# Antibody substitutions against a helical face of a homing endonuclease

The binder, an antibody Fv, covered a largely helical surface of a LAGLIDADG homing endonuclease from Enterobacteriaceae, where charged and polar side chains lay among aromatic and aliphatic ones. Structures and binding effects alike were computed, not measured.

Target: MDTDFWKDFFDCFLNSWLPGIVTFALGILYSSIVEKRKLRQKLKNDLLEIFIPVFNSGNKITFEIAENTYKKMNGTFNTYQRIYPGIFKREAEKRLSELLTEGFIIKGNINKKFFEPDDIEKLIKAL

Starting binder: VH: QVHLVQSGAEVKEPGSSVTVSCKASGGRSRLYIISWVRQAPGQGLEWMGGIVPIHGKATSAQRFQGRVTFTADESTTTVYMDLSSLRSDDTAVYYCARHNLLPFPDPDDPYGHSFYSWGQGTLVTVSS VL: EIVMTQSPATLSLSSGERATLSCRASRSSFFSPAWYQQKPGQAPRLLIYDASKLATGFSARFAGSGSGTEFTLTISSLQSEDSAIYYCQQFETPLMATFGQGTKVEIK

Computed backbone of the complex, before any changes:
Amino acid sequence: MDTDFWKDFFDCFLNSWLPGIVTFALGILYSSIVEKRKLRQKLKNDLLEIFIPVFNSGNKITFEIAENTYKKMNGTFNTYQRIYPGIFKREAEKRLSELLTEGFIIKGNINKKFFEPDDIEKLIKAL
Amino acid sequence: QVHLVQSGAEVKEPGSSVTVSCKASGGRSRLYIISWVRQAPGQGLEWMGGIVPIHGKATSAQRFQGRVTFTADESTTTVYMDLSSLRSDDTAVYYCARHNLLPFPDPDDPYGHSFYSWGQGTLVTVSS
Amino acid sequence: EIVMTQSPATLSLSSGERATLSCRASRSSFFSPAWYQQKPGQAPRLLIYDASKLATGFSARFAGSGSGTEFTLTISSLQSEDSAIYYCQQFETPLMATFGQGTKVEIK
Repeated sequence: MDTDFWKDFFDCFLNSWLPGIVTFALGILYSSIVEKRKLRQKLKNDLLEIFIPVFNSGNKITFEIAENTYKKMNGTFNTYQRIYPGIFKREAEKRLSELLTEGFIIKGNINKKFFEPDDIEKLIKAL
Repeated sequence: QVHLVQSGAEVKEPGSSVTVSCKASGGRSRLYIISWVRQAPGQGLEWMGGIVPIHGKATSAQRFQGRVTFTADESTTTVYMDLSSLRSDDTAVYYCARHNLLPFPDPDDPYGHSFYSWGQGTLVTVSS
Repeated sequence: EIVMTQSPATLSLSSGERATLSCRASRSSFFSPAWYQQKPGQAPRLLIYDASKLATGFSARFAGSGSGTEFTLTISSLQSEDSAIYYCQQFETPLMATFGQGTKVEIK
């Protein structure tokens, strides 16, 4: 067997391995993207579930519903921020900070702006 | 471990304005507030107002409305307090303090809404 | 705005005595109050958060309690290093805070 045979054999072998290495790396990248997307979708679903009692109350939001919604929302964001610090896009953080800064109770009254469906939808879309 | 570093002491004439800066370092979260608290010699703590740097919303205590302005530069993590129409009773140490928008602990603000991180204070003296 | 009223203004006690500091809010808030300790020439230091939880670096001699509009800070056995001014603080919103006027604690 001459040197050209072994060179051709190893060149063929390396060219066969390169597609496998690339496919494996793309598989790792794809798995990371899918996991992040699933986590964001779960966050969106959790937030919608938290606001169902608010949407069902119509004009008659009680202090109990408002307080429970606020606690659950804050707990949910803190949990996801701890698990995956990079999950929140800057626009989502900005929308969340706008909601949180107003507070849900102002001067002993429920802040209806905090529970406005359009503002909640903007936050969810920014996720 | 957020560190707040304020600008140096200032001596001002009555009727002038002062700007005190507060630079934050070491923080990771964008969900925080910088508040300003002053203390005149021998007096208690007085909350002046605060700002949310990520969206720029600011609120001031009623007694300072019209005289105080808060601004933020998120890119440098620095906030500014501008106090105008200075009077001799504005002589005080001015503190910045940071707290979390979320009521839960995180690495930057382990005590939630509470003022855990304080600047070193800036003495502003208004001579008469 | 919520007004925080502290009493007494000054509390002079012997070492080892129990100190009780009171703080009353003009109305209740969704947020829990905090307590701060300030020694001369220093920035305030967070002592009690969430009404009753002790901040790191303080002795278990400090205890916070209360709810609604009435809050109490207790020092179970007063030590010389506890001589300071204590402030209660409350939020009306995340961006609106109020301090009490302070209670000076001193050793006889």

H: and L: mark heavy- and light-chain residues, numbered sequentially along each chain; unprefixed residues belong to the target. Each variant was built on and compared with the reference, the best design to that point.

## CDR-H1, CDR-H2 and the light chain

The first variant carried H:Leu31→Val/L:Phe30→Tyr. The leucine had contacted Glu93 and Ser97, and the phenylalanine Glu67, Tyr70 and Phe104. Predicted binding rose, making this the reference. The valine kept its predecessor's partners, while the tyrosine lost Glu67 but still lay against both aromatic rings. H:Ile54 gained contact with Arg90, perhaps because the smaller valine allowed closer seating, although neither substitution was tested alone.

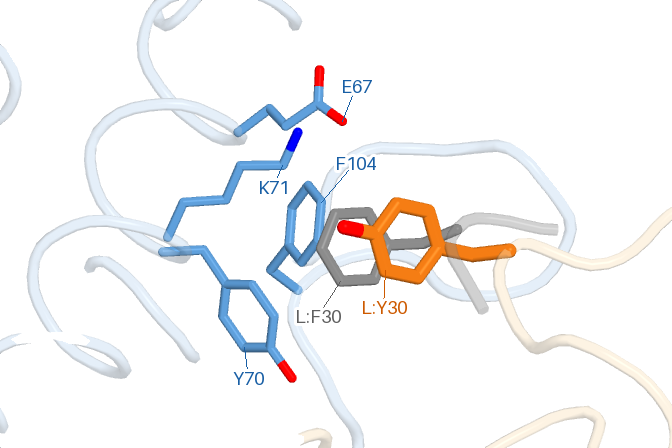
L:Phe30→Tyr near Glu67, Tyr70 and Phe104, with the old side chain gray, the new one orange and target residues blue. The close-ups each come from a single predicted structure, whose polar contacts are dashed; the text follows the consensus of the predictions, so the two can differ.

H:Arg30→Ala/L:Glu92→Arg/L:Leu95→Tyr replaced, respectively, a salt bridge to Glu93, a marginal contact with Lys107 and packing against Thr101. The combination was highly unfavorable for predicted binding. No reliable complex emerged. Losing the salt bridge and placing arginine near a lysine were both plausible costs.

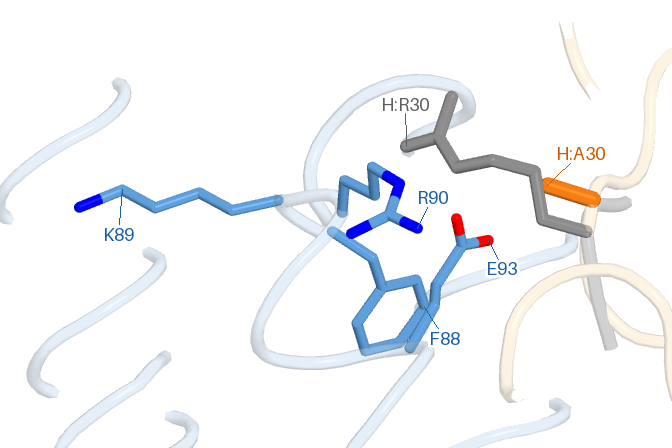
H:Arg30→Ala overlaid on the reference pose, near Arg90 and Glu93.

In H:Ile54→Ala/H:Phe104→Pro/L:Leu95→Arg, the original residues had rested against Arg90, Glu93 and Lys94; Asn74 and Asn78; and Thr101, respectively. The modelled interface was much less stable. Its geometry was uncertain, but hydrophobic packing may have been lost at any of these sites.

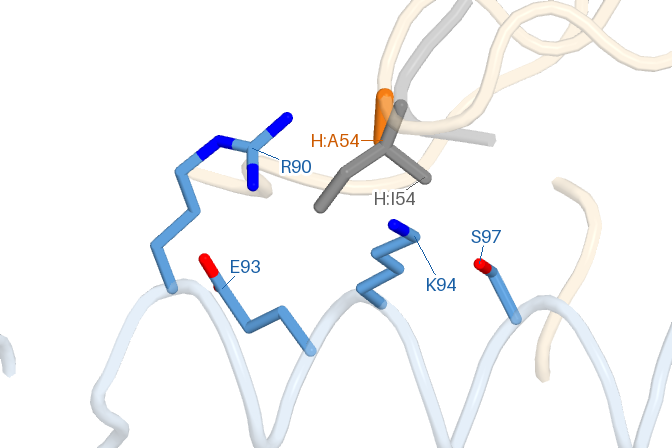
H:Ile54→Ala overlaid on the reference pose, near Arg90, Glu93 and Lys94.

L:Tyr30→Thr/L:Pro94→Arg removed the ring beside Tyr70 and Phe104 and a proline touching Thr101 and Glu102. This sequence was predicted to bind far more loosely and could not be placed dependably. Threonine was probably too short to replace the ring, and losing proline may have loosened CDR-L3.

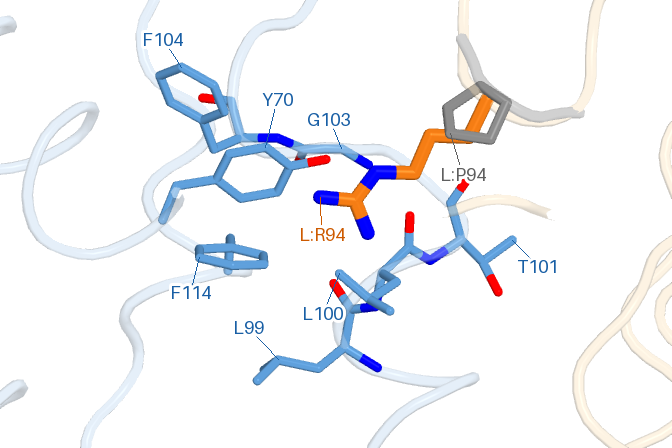
L:Pro94→Arg overlaid on the reference pose, near Thr101, Gly103 and Phe104.

## CDR-H2, CDR-H3 and their neighbors

H:Val52→Thr/H:Lys57→Asn/H:Pro103→Thr altered a valine grazing Ser97 and Thr101, a lysine paired with Glu102, and a proline against Asn74. The binder's predicted hold was weaker. H:Thr52 hydrogen-bonded to Thr101 and H:Thr103 formed a backbone hydrogen bond with Asn74, but H:Asn57 only brushed Thr101. The new bonds may not have repaid the lost salt bridge.

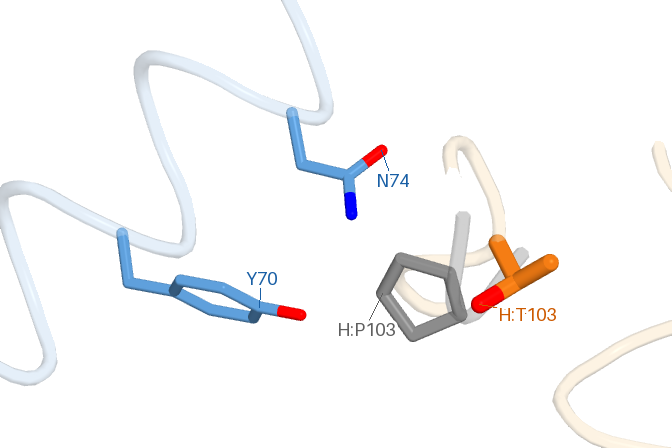
H:Pro103→Thr near Tyr70 and Asn74.

H:Ile54→Gln/H:Pro103→His changed the residues contacting the Arg90–Lys94 stretch and Asn74. Modelled binding fell sharply, leaving no trustworthy structure. As with alanine, glutamine may have been a poor substitute for isoleucine against the aliphatic stems of those charged target residues.

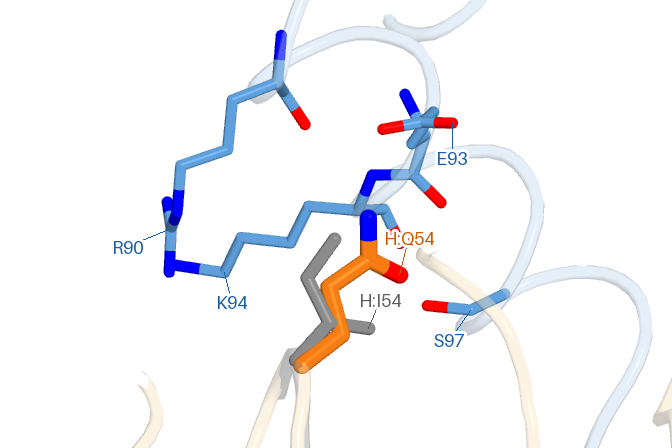
H:Ile54→Gln overlaid on the reference pose, near Arg90, Glu93 and Lys94.

H:Val52→Phe/H:Pro103→Glu/L:Arg27→Pro involved the valine near Ser97 and Thr101, the proline on Asn74, and an arginine without a steady partner. The set was computed to be strongly unfavorable. The binding mode was unresolved; phenylalanine may have crowded the interface, or the new proline distorted CDR-L1.

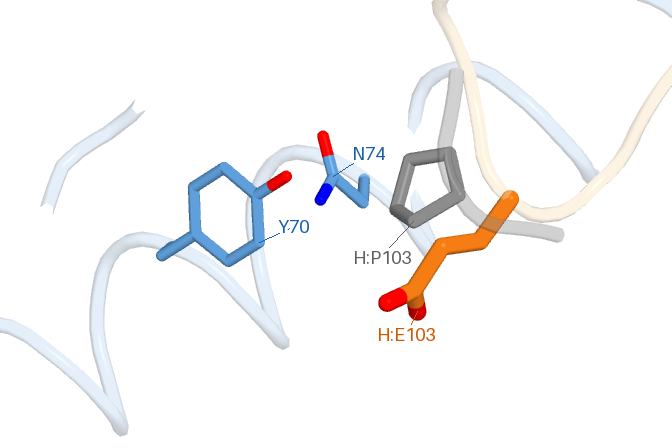
H:Pro103→Glu overlaid on the reference pose, near Tyr70 and Asn74.

H:Leu101→Val/L:Tyr30→Lys affected packing against Ser97 and Leu100 and against Tyr70 and Phe104. The predicted interface was far less stable, with no well-defined arrangement. Valine has less reach than leucine, and lysine lacks a flat aromatic face, so either patch could have suffered.

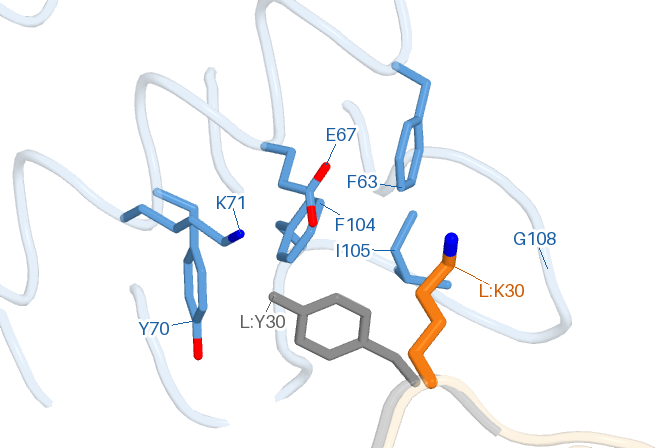
L:Tyr30→Lys overlaid on the reference pose, near Glu67, Tyr70 and Phe104.

H:Leu102→Ile/L:Tyr30→Val replaced a leucine lying on Leu96 and Leu100, together with the same tyrosine. The sequence was predicted to bind more loosely. The isoleucine contacted Asn74 instead, and the valine merely skimmed Glu67. Both hydrophobic patches thus lost contacts, which probably explained the decline.

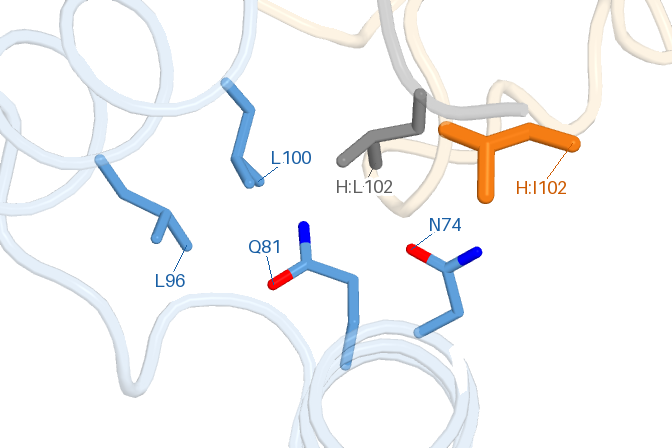
H:Leu102→Ile near Asn74, Leu96 and Leu100.

H:Arg28→Asn/H:His55→Lys exchanged an arginine at the fringe of Pro85 and a histidine that nestled among Lys94, Ser97, Glu98 and Thr101, hydrogen-bonding to Thr101 and the Ser97 backbone. The computed hold was much weaker, and no credible complex formed. A flexible lysine was unlikely to reproduce the ring's packing and bonding geometry.

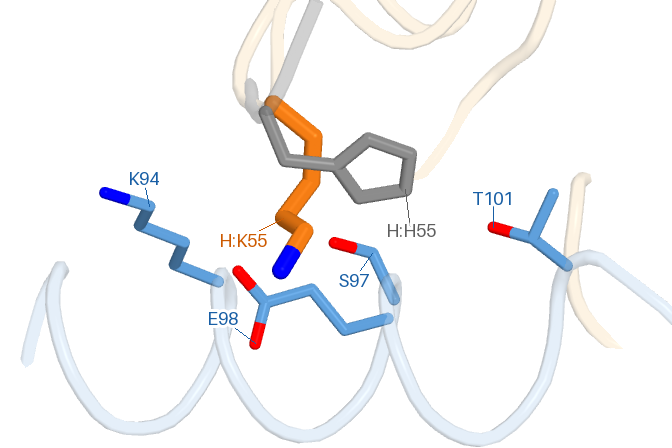
H:His55→Lys overlaid on the reference pose, near Lys94, Ser97, Glu98 and Thr101.

## The loops around Asn74 and Thr101

H:Pro103→Arg/H:Phe104→Asp/L:Tyr30→Lys put charges in place of residues touching Asn74, Asn78, Tyr70 and Phe104. Per the model, binding dropped steeply. The binder's position was undetermined, but removing both aromatic rings probably sacrificed considerable packing.

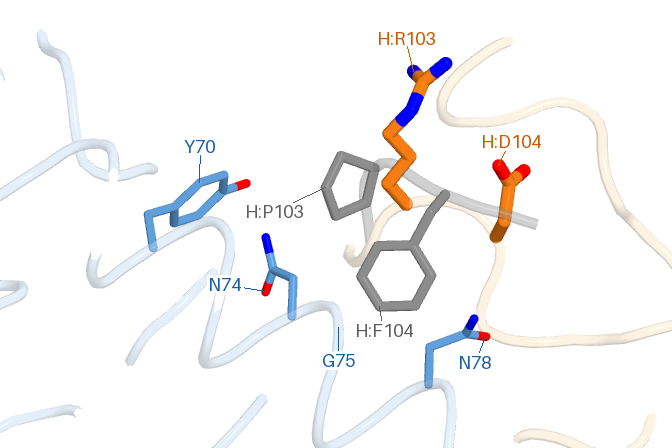
H:Pro103→Arg/H:Phe104→Asp overlaid on the reference pose, near Tyr70, Asn74 and Asn78.

H:Pro103→Glu/H:Phe104→Tyr/H:Asp109→Trp changed the pair on Asn74 and Asn78 and an aspartate with no stable target contact. The combination was favorable for predicted binding and became the reference. The glutamate lay against Tyr70 and made a backbone hydrogen bond with Asn74; the tyrosine touched the asparagines only lightly, and the tryptophan found no steady partner. Replacing proline frees a backbone NH, which may have helped. However, earlier replacements, glutamate included, had accompanied losses, so the partner substitutions evidently mattered.

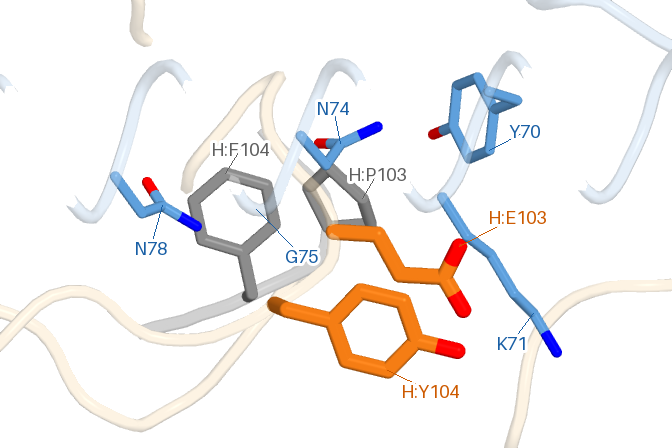
H:Pro103→Glu/H:Phe104→Tyr near Tyr70, Asn74 and Asn78.

H:Ile54→Arg/L:Leu95→Arg replaced the hydrophobic contacts at the Arg90–Lys94 stretch and Thr101. The interface was predicted to be much less stable, and the model offered no convincing placement. H:Arg54 may have been repelled by Arg90 and Lys94, although lost packing alone would also fit the other replacements there.

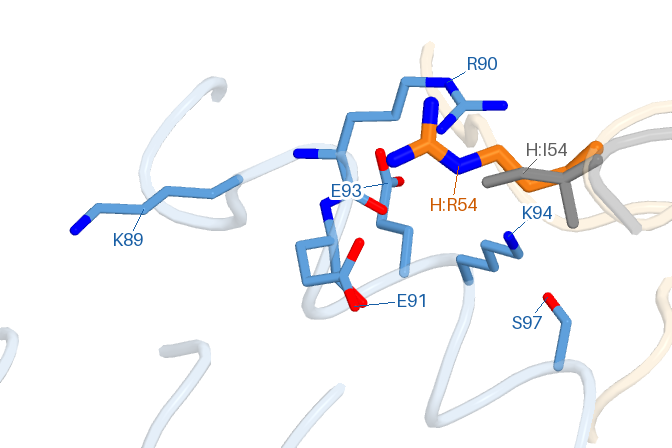
H:Ile54→Arg overlaid on the reference pose, near Arg90, Glu93 and Lys94.

H:Leu101→Tyr/H:Pro105→Arg/L:Leu95→Phe enlarged residues lying on Ser97 and Leu100, at the edge of Asn78, and on Thr101. This sequence bound far more loosely in the model. The tyrosine added contacts with Phe77 and Thr101 and hydrogen bonds with Ser97 and Asn74, whereas the arginine and phenylalanine made only glancing contact. H:Arg30 lost its packing on Arg90 and Glu93, suggesting that the added bulk displaced the binder.

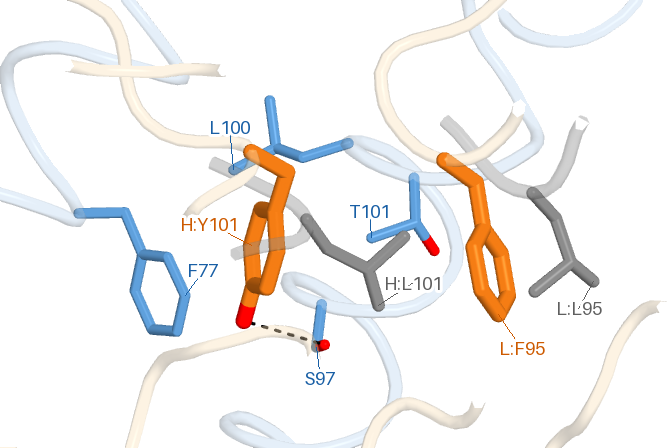
H:Leu101→Tyr/L:Leu95→Phe near Phe77, Ser97, Leu100 and Thr101.

## CDR-H1, CDR-L1 and CDR-H3

H:Arg28→Val/H:Ile33→Val shortened an arginine now resting on Pro85 and an isoleucine without lasting target contact. The predicted hold was stronger, and the variant became the reference. H:Val28 only grazed Gln81, Pro85, Gly86 and Glu93, and H:Val33 remained unengaged, so the contacts did not explain the gain.

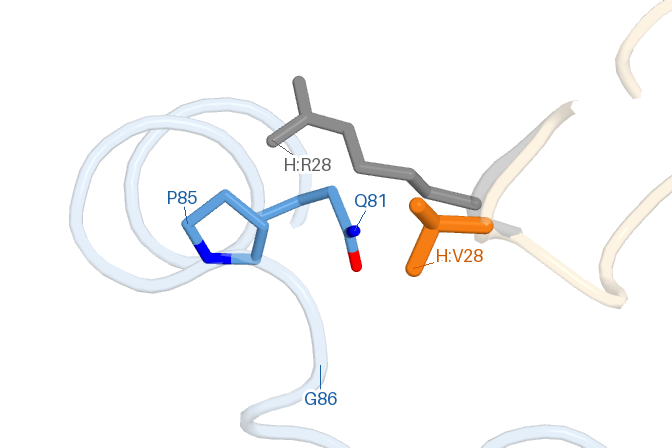
H:Arg28→Val near Gln81, Pro85 and Gly86.

H:Val31→Leu/L:Tyr30→Phe restored the starting residues at both positions. In the current reference, the valine touched Glu93 and Leu96, while the tyrosine contacted Phe63, Tyr70 and Phe104 and hydrogen-bonded to Glu67. Computed binding declined steeply. Phenylalanine lost that bond and Phe63; leucine added Ser97, but H:Ile54 lost its packing and backbone hydrogen bond with Arg90. This mirrored the first variant and supported the valine–tyrosine pair without separating their contributions.

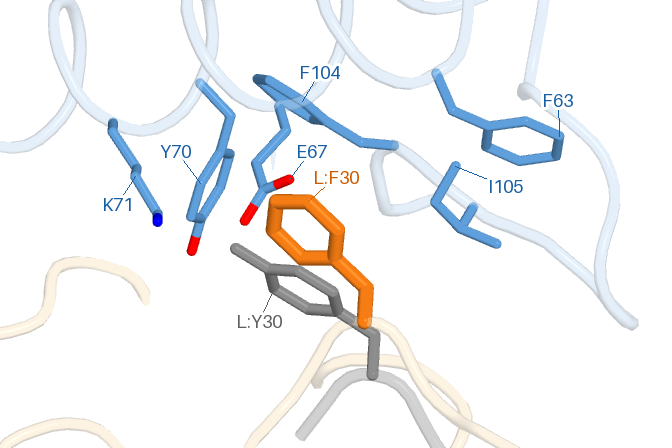
L:Tyr30→Phe near Phe63, Glu67, Tyr70 and Phe104.

H:Leu102→Met/H:Glu103→Asp changed a leucine now contacting Asn74, Phe77, Asn78, Leu96 and Leu100, and the glutamate on Tyr70 and Asn74. The pair was roughly neutral for predicted binding, and the reference was retained. Methionine lost only Asn78, while aspartate lost Tyr70 but kept the backbone bond with Asn74. These conservative exchanges apparently preserved the main interactions.

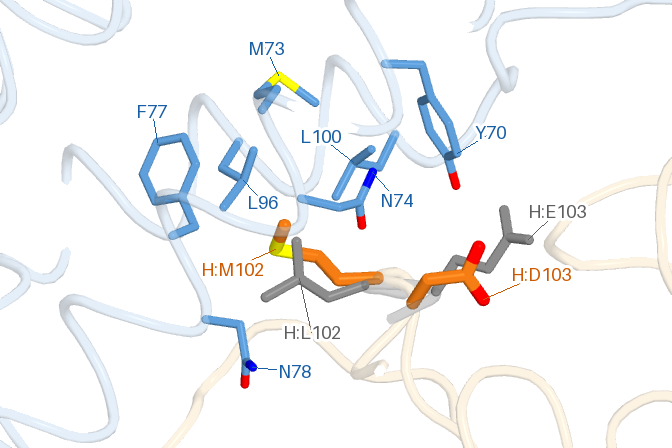
H:Leu102→Met/H:Glu103→Asp near Tyr70, Asn74, Phe77, Leu96 and Leu100.

## Requirements of the target surface

The best design carried H:Arg28→Val/H:Leu31→Val/H:Ile33→Val/H:Pro103→Glu/H:Phe104→Tyr/H:Asp109→Trp/L:Phe30→Tyr. Its predicted binding far exceeded that of the start, although confidence in the modelled interface was moderate.

Final binder: VH: QVHLVQSGAEVKEPGSSVTVSCKASGGVSRVYVISWVRQAPGQGLEWMGGIVPIHGKATSAQRFQGRVTFTADESTTTVYMDLSSLRSDDTAVYYCARHNLLEYPDPDWPYGHSFYSWGQGTLVTVSS VL: EIVMTQSPATLSLSSGERATLSCRASRSSYFSPAWYQQKPGQAPRLLIYDASKLATGFSARFAGSGSGTEFTLTISSLQSEDSAIYYCQQFETPLMATFGQGTKVEIK

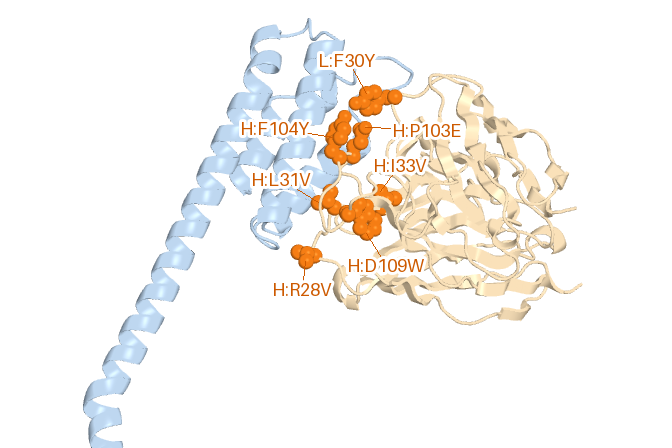
The final complex, with the target pale blue, the binder pale orange and side chains differing from the start as orange spheres.

Because substitutions were always combined, preferences at individual positions remained inferences. Along the Arg90–Glu102 stretch, the predictions favored compact hydrophobic residues at H:Val31, H:Ile54, H:Leu101 and L:Leu95, with H:His55 hydrogen-bonding to Thr101. They also favored keeping the salt bridges from H:Arg30 to Glu93 and H:Lys57 to Glu102; another, from framework H:Glu74 to Arg90, went untested.

The hydrophobic patch of Phe77, Leu96 and Leu100 suited leucine or methionine at H:102. Around Asn74 and Asn78, the preferred designs had an acidic H:103 with a backbone hydrogen bond and an aromatic H:104. The Phe63, Tyr70 and Phe104 cluster suited tyrosine at L:30, whose hydroxyl could also reach Glu67.

The predictions disfavored combinations that removed the L:30 ring, broke those salt bridges, replaced H:Ile54 or H:His55, resized H:Leu101, or put bulky or charged residues at L:95.